Sequence Edits in a Minibinder against a Four Helix Bundle Protein

The target is a four helix bundle protein from Candidatus Bathyarchaeota archaeon.

Target sequence: MPRRPKTRKRKSGYMYFIADGISSRMNIEEIVKVVFSKGESYRRAAYIILEEVKRLAAMSGRTTPTYNITSDEMSEFIKRKFGRRRRSLAYKVLFEFLIPLGMMKYSPDEKRYFLSREFALALKRIGDSYLRWLETA

Starting design, the first baseline: SAVAEARRVLEEKPDPEPEDLYGIAKDAVPGFGDEDEDNISEDQREALEEILKLLRKYLKKNPDVQAVKDMADVLEEVLEQ

This is the structural model for those sequences.
């Protein structure tokens, strides 16, 4: 690597989409493709984390209030699915994207990660706000 | 500093959360999670070594905290580059 600092910004999954390409019947793979439009590695990591949390939670019957797993289960599957040198990517995607986007949340009291509806609710609020702006005098 | 913030989290908070541990890693390794994460300066390497000492000290007192053990292992991998 060159000795001088890299030009910033960081590679990130900037969200980009064409409205005609969005439907109410998209699967999770299609959803993460929109969320991480320019970050293929982030997209794959996000997909793996979201699917594995849902799968593990479903297998153990932990679906209320949403699919959830323990902090230890998260650590264990990240180690298994990402292996050496990719665990840092998984933790970055979890803490810098999935949780702030509201696709995931962590409960300190329960020491559990939950799949979260807040991502959907936040997008609805953006949509409602845009419609209000179109209608206001 | 990264070392000072890691010390605060590990020694002053009663129960550091996974997000706190991630914050320690991100402060220690600005490229954490990216392909160039092992591209750190000698000063950053020294700070990371101090942070690893703090994490290991925490583990001696709290050997069953898997999240801290896992983060220490990940940060060791960065140093082993």
């Amino acid at each position: 690597m060159p000795r001088r600092p890299k030009t910033r910004k960081r590679k990130s999954g900037y969200m980009y989409f064409i409205a005609d390409g969005i439907s109410s019947r998209m699967n999770i793979e299609e959803i993460v493709k929109v969320v991480f439009s320019k970050g293929e590695s982030y997209r794959r990591a996000a997909y793996i984390i979201l699917e594995e949390v849902k799968r593990l939670a479903a297998m153990s019957g932990r679906t209320t209030p949403t699919y959830n797993i323990t902090s230890d289960e998260m650590s264990e599957f990240i180690k298994r699915k990402f292996g050496r040198r990719r665990r840092s990517l998984a933790y970055k995607v979890l803490f810098e994207f999935l949780i702030p986007l509201g696709m995931m949340k962590y409960s300190p009291d329960e020491k559990r990660y939950f799949l979260s509806r807040e991502f959907a609710l936040a997008l609805k609020r953006i949509g409602d706000s845009y419609l209000r702006w179109l209608e206001t005098a | 500093s990264a070392v000072a913030e890691a010390r605060r989290v590990l020694e002053e908070k009663p129960d550091p959360e996974p997000e706190d541990l991630y914050g320690i890693a991100k402060d220690a390794v600005p490229g954490f999670g990216d392909e160039d994460e092992d591209n750190i300066s000698e000063d950053q390497r020294e700070a990371l070594e101090e942070i690893l000492k703090l994490l290991r000290k925490y583990l001696k007192k709290n050997p069953d905290v898997q999240a801290v053990k896992d983060m220490a292992d990940v940060l060791e991998e960065v140093l082993e580059q």

No binding has been measured for any design here: structures and outcomes alike are computed, and every effect described is a prediction.

Trial 1. The edits are K26Q in the binder's helix 2, and F32Q and D36Q in the loop that follows it. In the baseline, K26 forms a salt bridge with the target's E96 while lying close to the like-charged K92, F32 packs against the target's S88, and D36 has no lasting contact. The triple edit is predicted to impair binding severely, and the baseline stands. The model places the edited binder without confidence, so no new contacts can be read. One likely factor is that glutamine, being uncharged, cannot keep the salt bridge to E96.

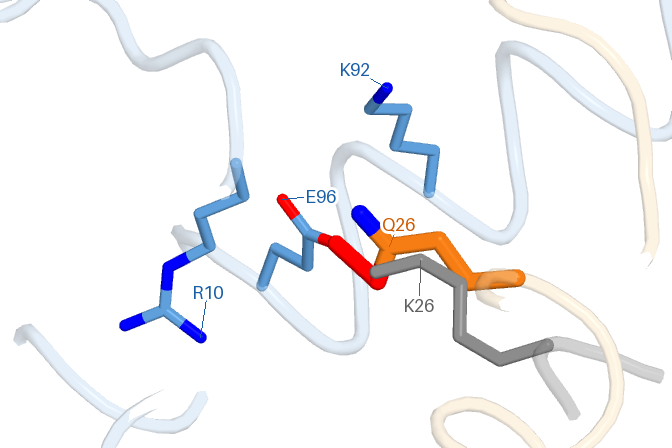
Close-up of K26Q, with the old side chain in gray, the new one in orange and the target's R10, K92 and E96 in blue. Here and below, any dashes link polar atoms that lie close in one sampled model; only those that persist from model to model count as bonds in the text.

Trial 2. Here P18H, at the start of helix 2, joins the loop edits F32Y and E37D. P18 packs on the target's F95 and Y106, F32 on S88, and E37 hydrogen-bonds to S88. The edited design is expected to be a much weaker binder, and none of the edits is kept. H18 packs on Y91 and F95 and hydrogen-bonds to S71 and Y91, and Y32 still packs on S88. D37, however, has only a slight contact with the target's R3, V74 loses S88, and the whole binder shifts. With gains and losses mixed, the contacts do not show which edit is responsible.

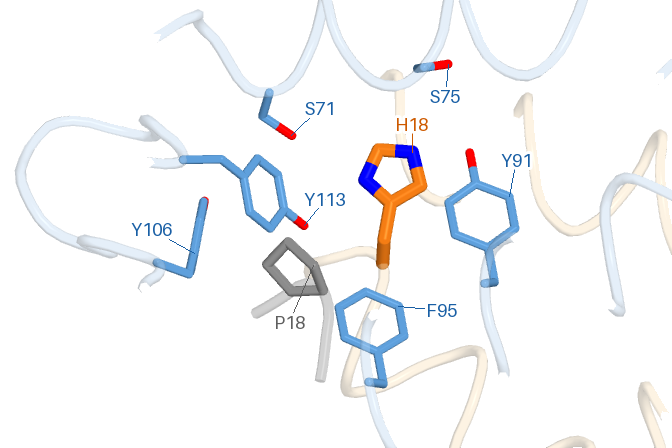
Close-up of P18H, with the target's S71, S75, Y91, F95, Y106 and Y113.

Trial 3. The edits are P18L, P30N in the loop after helix 2, and E77V in helix 4. P18 packs on F95 and Y106, and P30 has no stable partner. E77 packs on the target's R84, forms a salt bridge with R87 and hydrogen-bonds to the backbone of R85. Together the edits are predicted to be strongly deleterious, so the baseline is unchanged. The predicted placement is again unreliable. Valine has no charge to offer the arginines, which probably contributes, though the other two edits may matter as well.

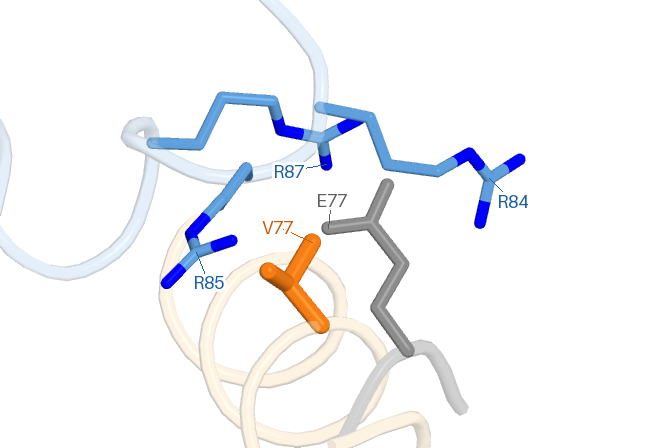
Close-up of E77V, with the target's R84, R85 and R87.

Trial 4. Three helix 2 edits come together: P18H, G23F and D27S. P18 packs on F95 and Y106, while G23 and D27 make no steady contact. This design is predicted to bind better, and all three edits are carried forward into a new baseline. H18 packs on Y91 and F95, F23 packs on F95 and E96, and S27 still contacts nothing. The binder's E17 gains packing on Y106 and a salt bridge with K111, and M71 gains packing on Y91, while E77 loses its hydrogen bond to the backbone of R85. The likeliest reason is the added aromatic surface beside Y91 and F95, though H18 and F23 cannot be credited separately.

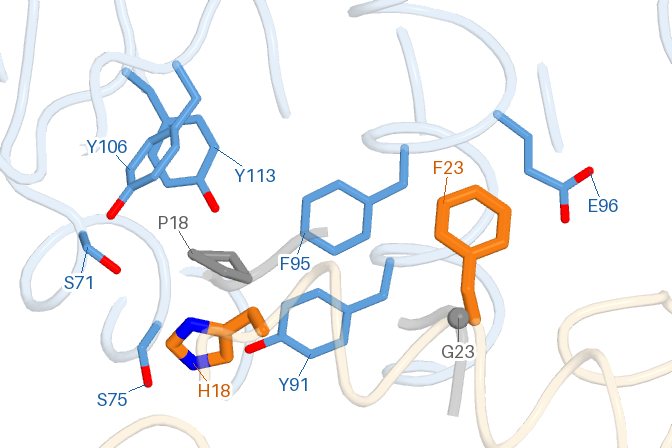
Close-up of P18H and G23F, with the target's S71, S75, Y91, F95, E96, Y106 and Y113.

Trial 5. The edits are D20E in helix 2, D38G in the loop and D73E in helix 4. D20 has no settled contact, D38 forms a salt bridge with the target's R85, and D73 only grazes R87. The combination is expected to hurt, and the baseline of trial 4 remains. E73 forms salt bridges with K79 and R87, but G38 touches nothing and M71 loses Y91. Removing the negative charge that faced R85 may outweigh the new bridges.

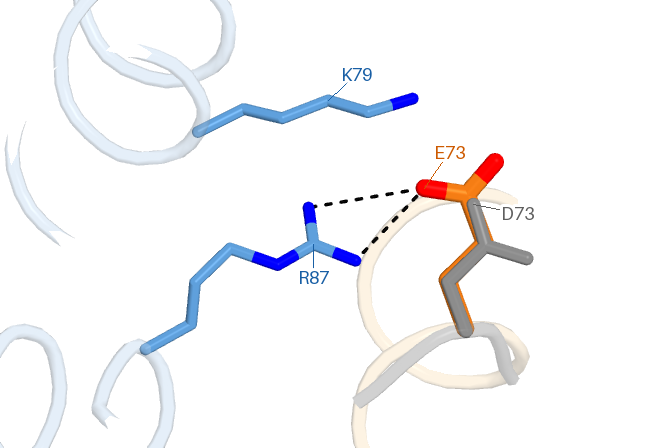
Close-up of D73E, with the target's K79 and R87.

Trial 6. E37D in the loop is combined with Q66K and D73E in helix 4. E37 hydrogen-bonds to S88, Q66 makes marginal contact with D72 and S75, and D73 does the same with R87. The predicted effect is neutral, and the edits are not adopted. D37 keeps only a faint contact with S88, K66 packs on D72, and E73 forms salt bridges with K79 and R87. The gains in helix 4 may offset the lost hydrogen bond in the loop.

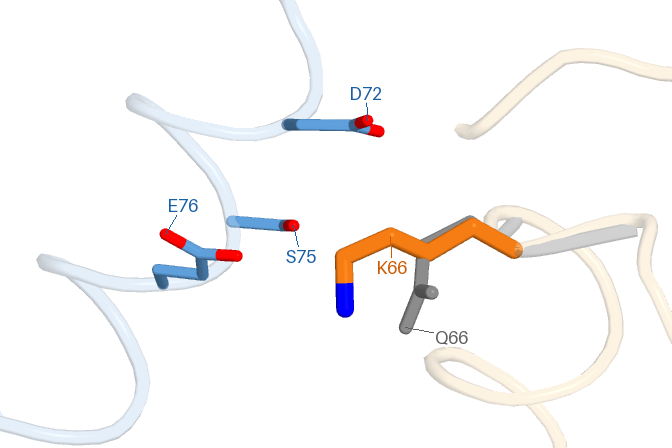
Close-up of Q66K, with the target's D72, S75 and E76.

Trial 7. The edits are F32Y and D34E in the loop, and E77R in helix 4. F32 packs on S88, D34 hydrogen-bonds to Y42 and forms a salt bridge with K92, and E77 packs on R84 and forms a salt bridge with R87. The design is predicted to bind worse, and the baseline does not move. Y32 and E34 reproduce the contacts of the residues they replace. R77 packs on R84 and R85 and hydrogen-bonds to the backbone of R84, but the salt bridge with R87 is gone. Putting a positive charge among arginines is the probable weakness.

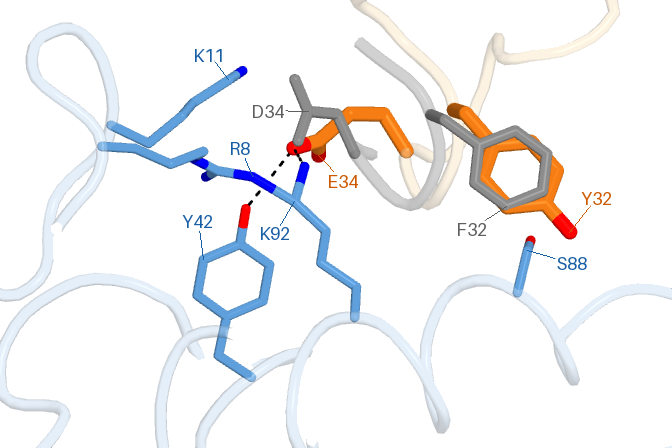
Close-up of D34E and F32Y, with the target's R8, K11, Y42, S88 and K92.

Trial 8. H18P restores the starting residue in helix 2, alongside N62K and D64G in the loop before helix 4. H18 packs on Y91 and F95, while N62 and D64 have no firm contact. The change is predicted to impair binding, so H18 stays in the baseline. P18 packs on F95 alone, M71 also loses Y91, and the two loop edits still touch nothing. Loss of the aromatic ring beside Y91 is a reasonable explanation, although the loop edits cannot be excluded.

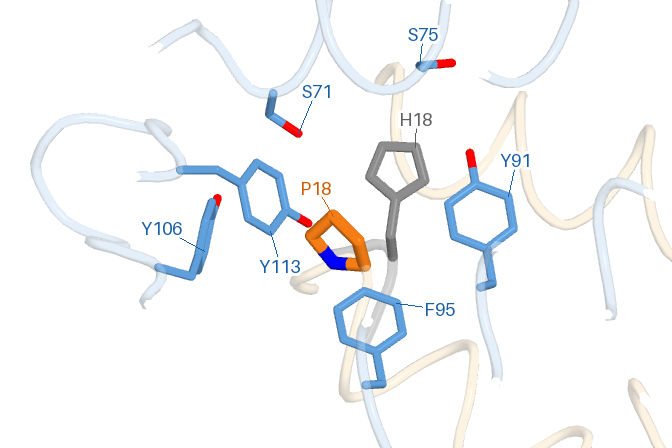
Close-up of H18P, with the target's S71, S75, Y91, F95, Y106 and Y113.

Trial 9. D20E and D73E are tried with I40F, which lies in the loop. D20 and I40 have no steady partners, and D73 makes only slight contact with R87. This set is predicted to improve binding, and all three edits join the baseline. E73 forms salt bridges with K79 and R87, while E20 and F40 remain without contacts. The longer acid probably helps by pairing with two basic residues, but the same bridges appear in trials 5 and 6 without a gain, so the contacts do not fully explain the result.

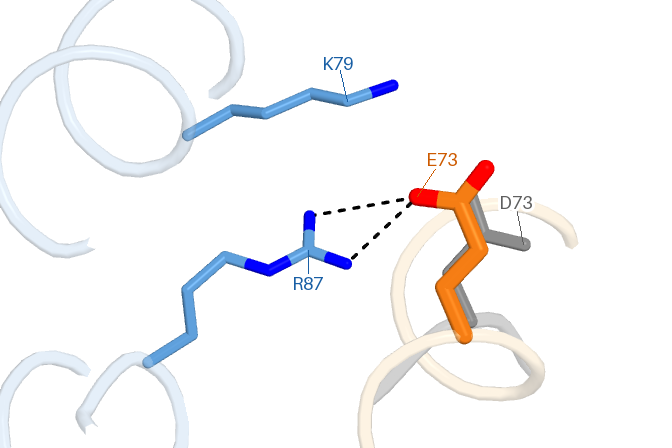
Close-up of D73E, with the target's K79 and R87.

Trial 10. The loop edits D34N and E35D accompany D70V in helix 4. D34 forms a salt bridge with K92. E35 forms one with R10, and also packs on and hydrogen-bonds to S41. D70 hydrogen-bonds to S75. The result is expected to be a weaker binder, and the baseline holds. N34 keeps a hydrogen bond to K92, D35 keeps the one to S41 but loses R10, and V70 packs on S75 and Y91. E73 also loses K79. The likely cost is fewer charge pairs with the target's basic residues.

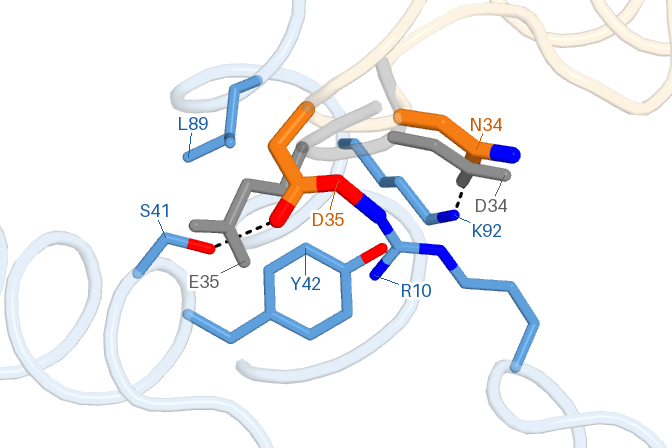
Close-up of E35D and D34N, with the target's R10, S41, Y42, L89 and K92.

Trial 11. K53A and K57E in helix 3 are combined with Q66K in helix 4. Neither helix 3 lysine has a stable contact, and Q66 lies only at the fringe of D72 and S75. The edits are predicted to make little difference, and they are left out of the baseline. A53 and E57 remain free of the target, while K66 packs on D72 and E76. Lysine suits these acidic neighbors by charge, but the contact seems to add little.

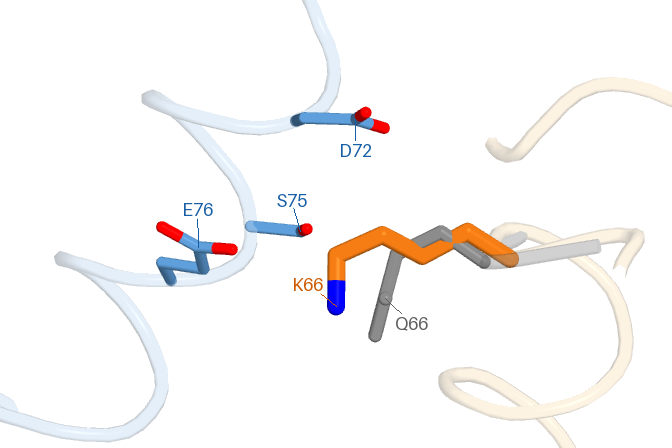
Close-up of Q66K, with the target's D72, S75 and E76.

Trial 12. The edits are E19D in helix 2, E35A in the loop and D70S in helix 4. E19 packs on F95, E35 pairs with R10 and both packs on and hydrogen-bonds to S41, and D70 hydrogen-bonds to S75. Binding is predicted to be much worse, and the baseline is retained. D19 and S70 keep their contacts, and Q66 gains packing on D72 and S75. A35 packs on Y42 and hydrogen-bonds to it through its own backbone, but it has no charge for R10. That loss is the most plausible cause.

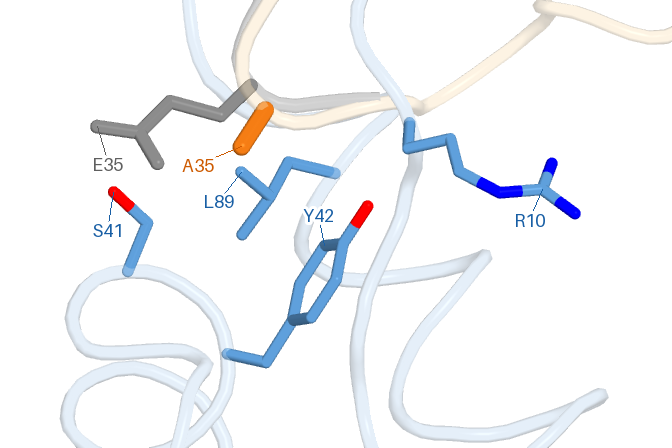
Close-up of E35A, with the target's R10, S41, Y42 and L89.

Trial 13. G33K in the loop is tested with V74W and E77D in helix 4. G33 lies at the edge of Y42, S88, L89 and K92. V74 packs on R87, S88 and Y91, and E77 packs on R84 and forms a salt bridge with R87. The trio is predicted to be highly deleterious, and nothing is carried forward. No dependable placement results, so the contacts cannot explain the loss. The much larger tryptophan may simply fit poorly where valine sat.

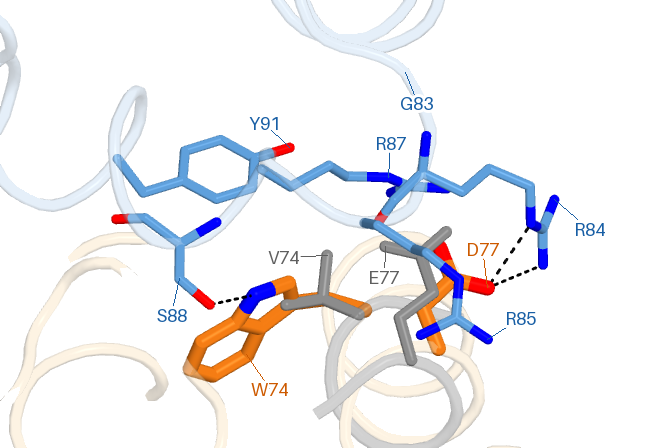
Close-up of V74W and E77D, with the target's G83, R84, R85, R87, S88 and Y91.

Trial 14. The edits are D34A in the loop, and Q66S and E77Y in helix 4. D34 forms a salt bridge with K92, Q66 has weak contact with D72 and S75, and E77 packs on R84 and pairs with R87. The design is expected to bind worse, and the baseline stays in place. S66 hydrogen-bonds to D72, Y77 packs on R84 and R85, and D70 gains a salt bridge with R87 and a hydrogen bond to Y91. A34, though, has little hold on K92. Two acids facing basic residues are gone, which probably outweighs the gains.

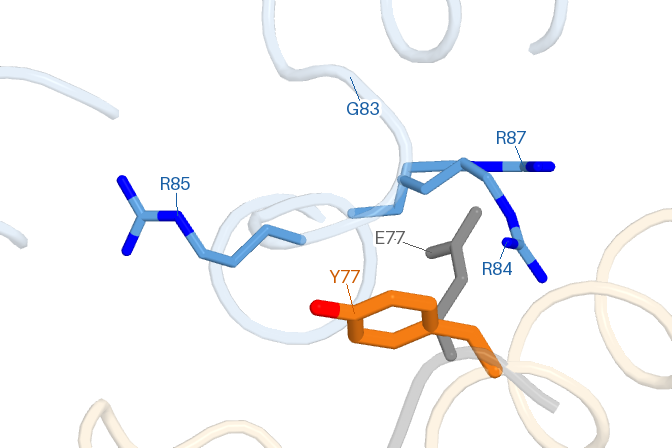
Close-up of E77Y, with the target's G83, R84, R85 and R87.

Trial 15. D34F and E35Q in the loop are joined by V74Q in helix 4. D34 pairs with K92, E35 pairs with R10 and contacts S41, and V74 packs on R87, S88 and Y91. The edits are predicted to weaken binding greatly, and the baseline is kept. F34 and Q35 make only slight contact with K92 and L89 respectively, while Q74 packs on S88 and Y91 and hydrogen-bonds to S88. The binder shifts, and Y22 loses Y91. Losing two neighboring negative charges is a likely contributor.

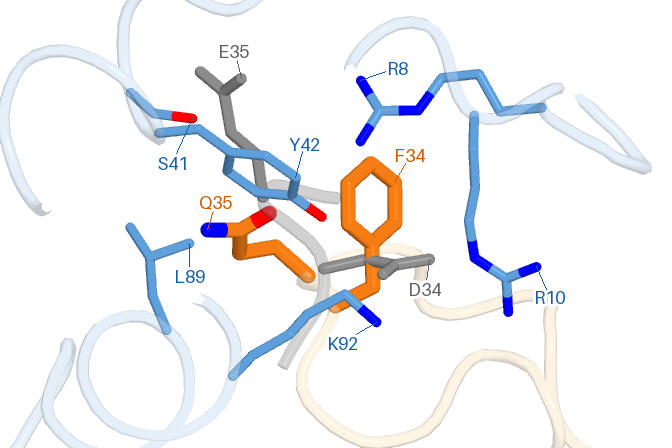
Close-up of E35Q and D34F, with the target's R8, R10, S41, Y42, L89 and K92.

Trial 16. The edits are E17F in the loop before helix 2, Y22L in helix 2 and E73K in helix 4. E17 packs on and hydrogen-bonds to Y106 and forms a salt bridge with K111. Y22 packs on Y91, K92, F95 and E96 and hydrogen-bonds to E96, and E73 forms salt bridges with K79 and R87. The combination is predicted to be severely harmful, and the baseline is untouched. The modelled placement cannot be trusted. E73K sets a positive charge near two others, and E17F removes a negative one, so lost charge pairing is a plausible reason.

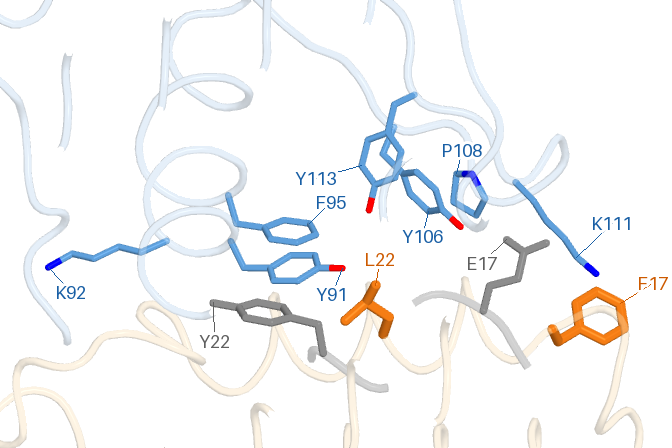
Close-up of Y22L and E17F, with the target's Y91, K92, F95, Y106, P108, K111 and Y113.

The best predicted design is therefore the baseline set in trial 9, which carries P18H, D20E, G23F, D27S, I40F and D73E.

Final design: SAVAEARRVLEEKPDPEHEELYFIAKSAVPGFGDEDEDNFSEDQREALEEILKLLRKYLKKNPDVQAVKDMAEVLEEVLEQ

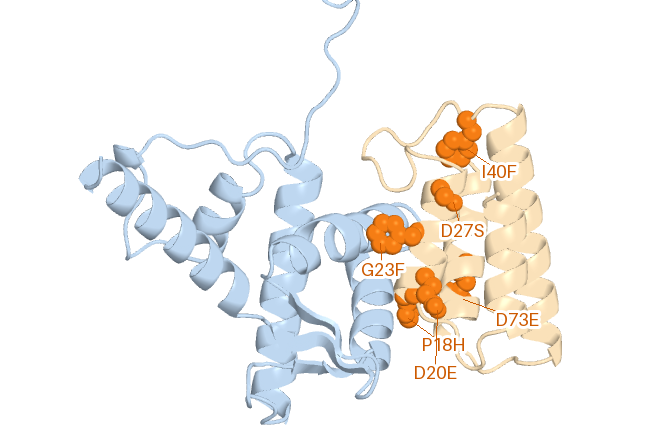
The whole final complex, with the target in pale blue, the binder in pale orange and the side chains that differ from the start as orange spheres.

What the predictions favor is a binder that sets aromatic side chains against the target's Y91 and F95 and acids against its basic residues. In helix 2, Y22, F23 and H18 supply the aromatic surface. Histidine at 18 looks better than proline, though it also appears in the losing company of trial 2. K26 is best left as lysine, since it pairs with E96 despite the nearby K92.

Acids matter most around the edges. E17 faces K111, D34 faces K92, E35 faces R10, and E77 and E80 face R84 and R87. At 77, valine, arginine, aspartate and tyrosine all sit in losing designs, so glutamate is the safest choice. At 35, aspartate, alanine and glutamine fare no better. At 34, the contacts survive a change to glutamate, but not to alanine or phenylalanine. Glutamate at 73 reaches K79 and R87, with a benefit that seems to depend on the accompanying edits.

V74 is best kept modest in size and nonpolar, since tryptophan and glutamine both appear in much weaker designs, and F32 has no replacement that does well. Positions 53, 57 and 66 appear tolerant. The main things to avoid are removing or reversing negative charge beside the target's arginines and lysines, and trimming the aromatic surface of helix 2. Because every trial combines three edits, these lessons remain inferences about positions, not isolated effects.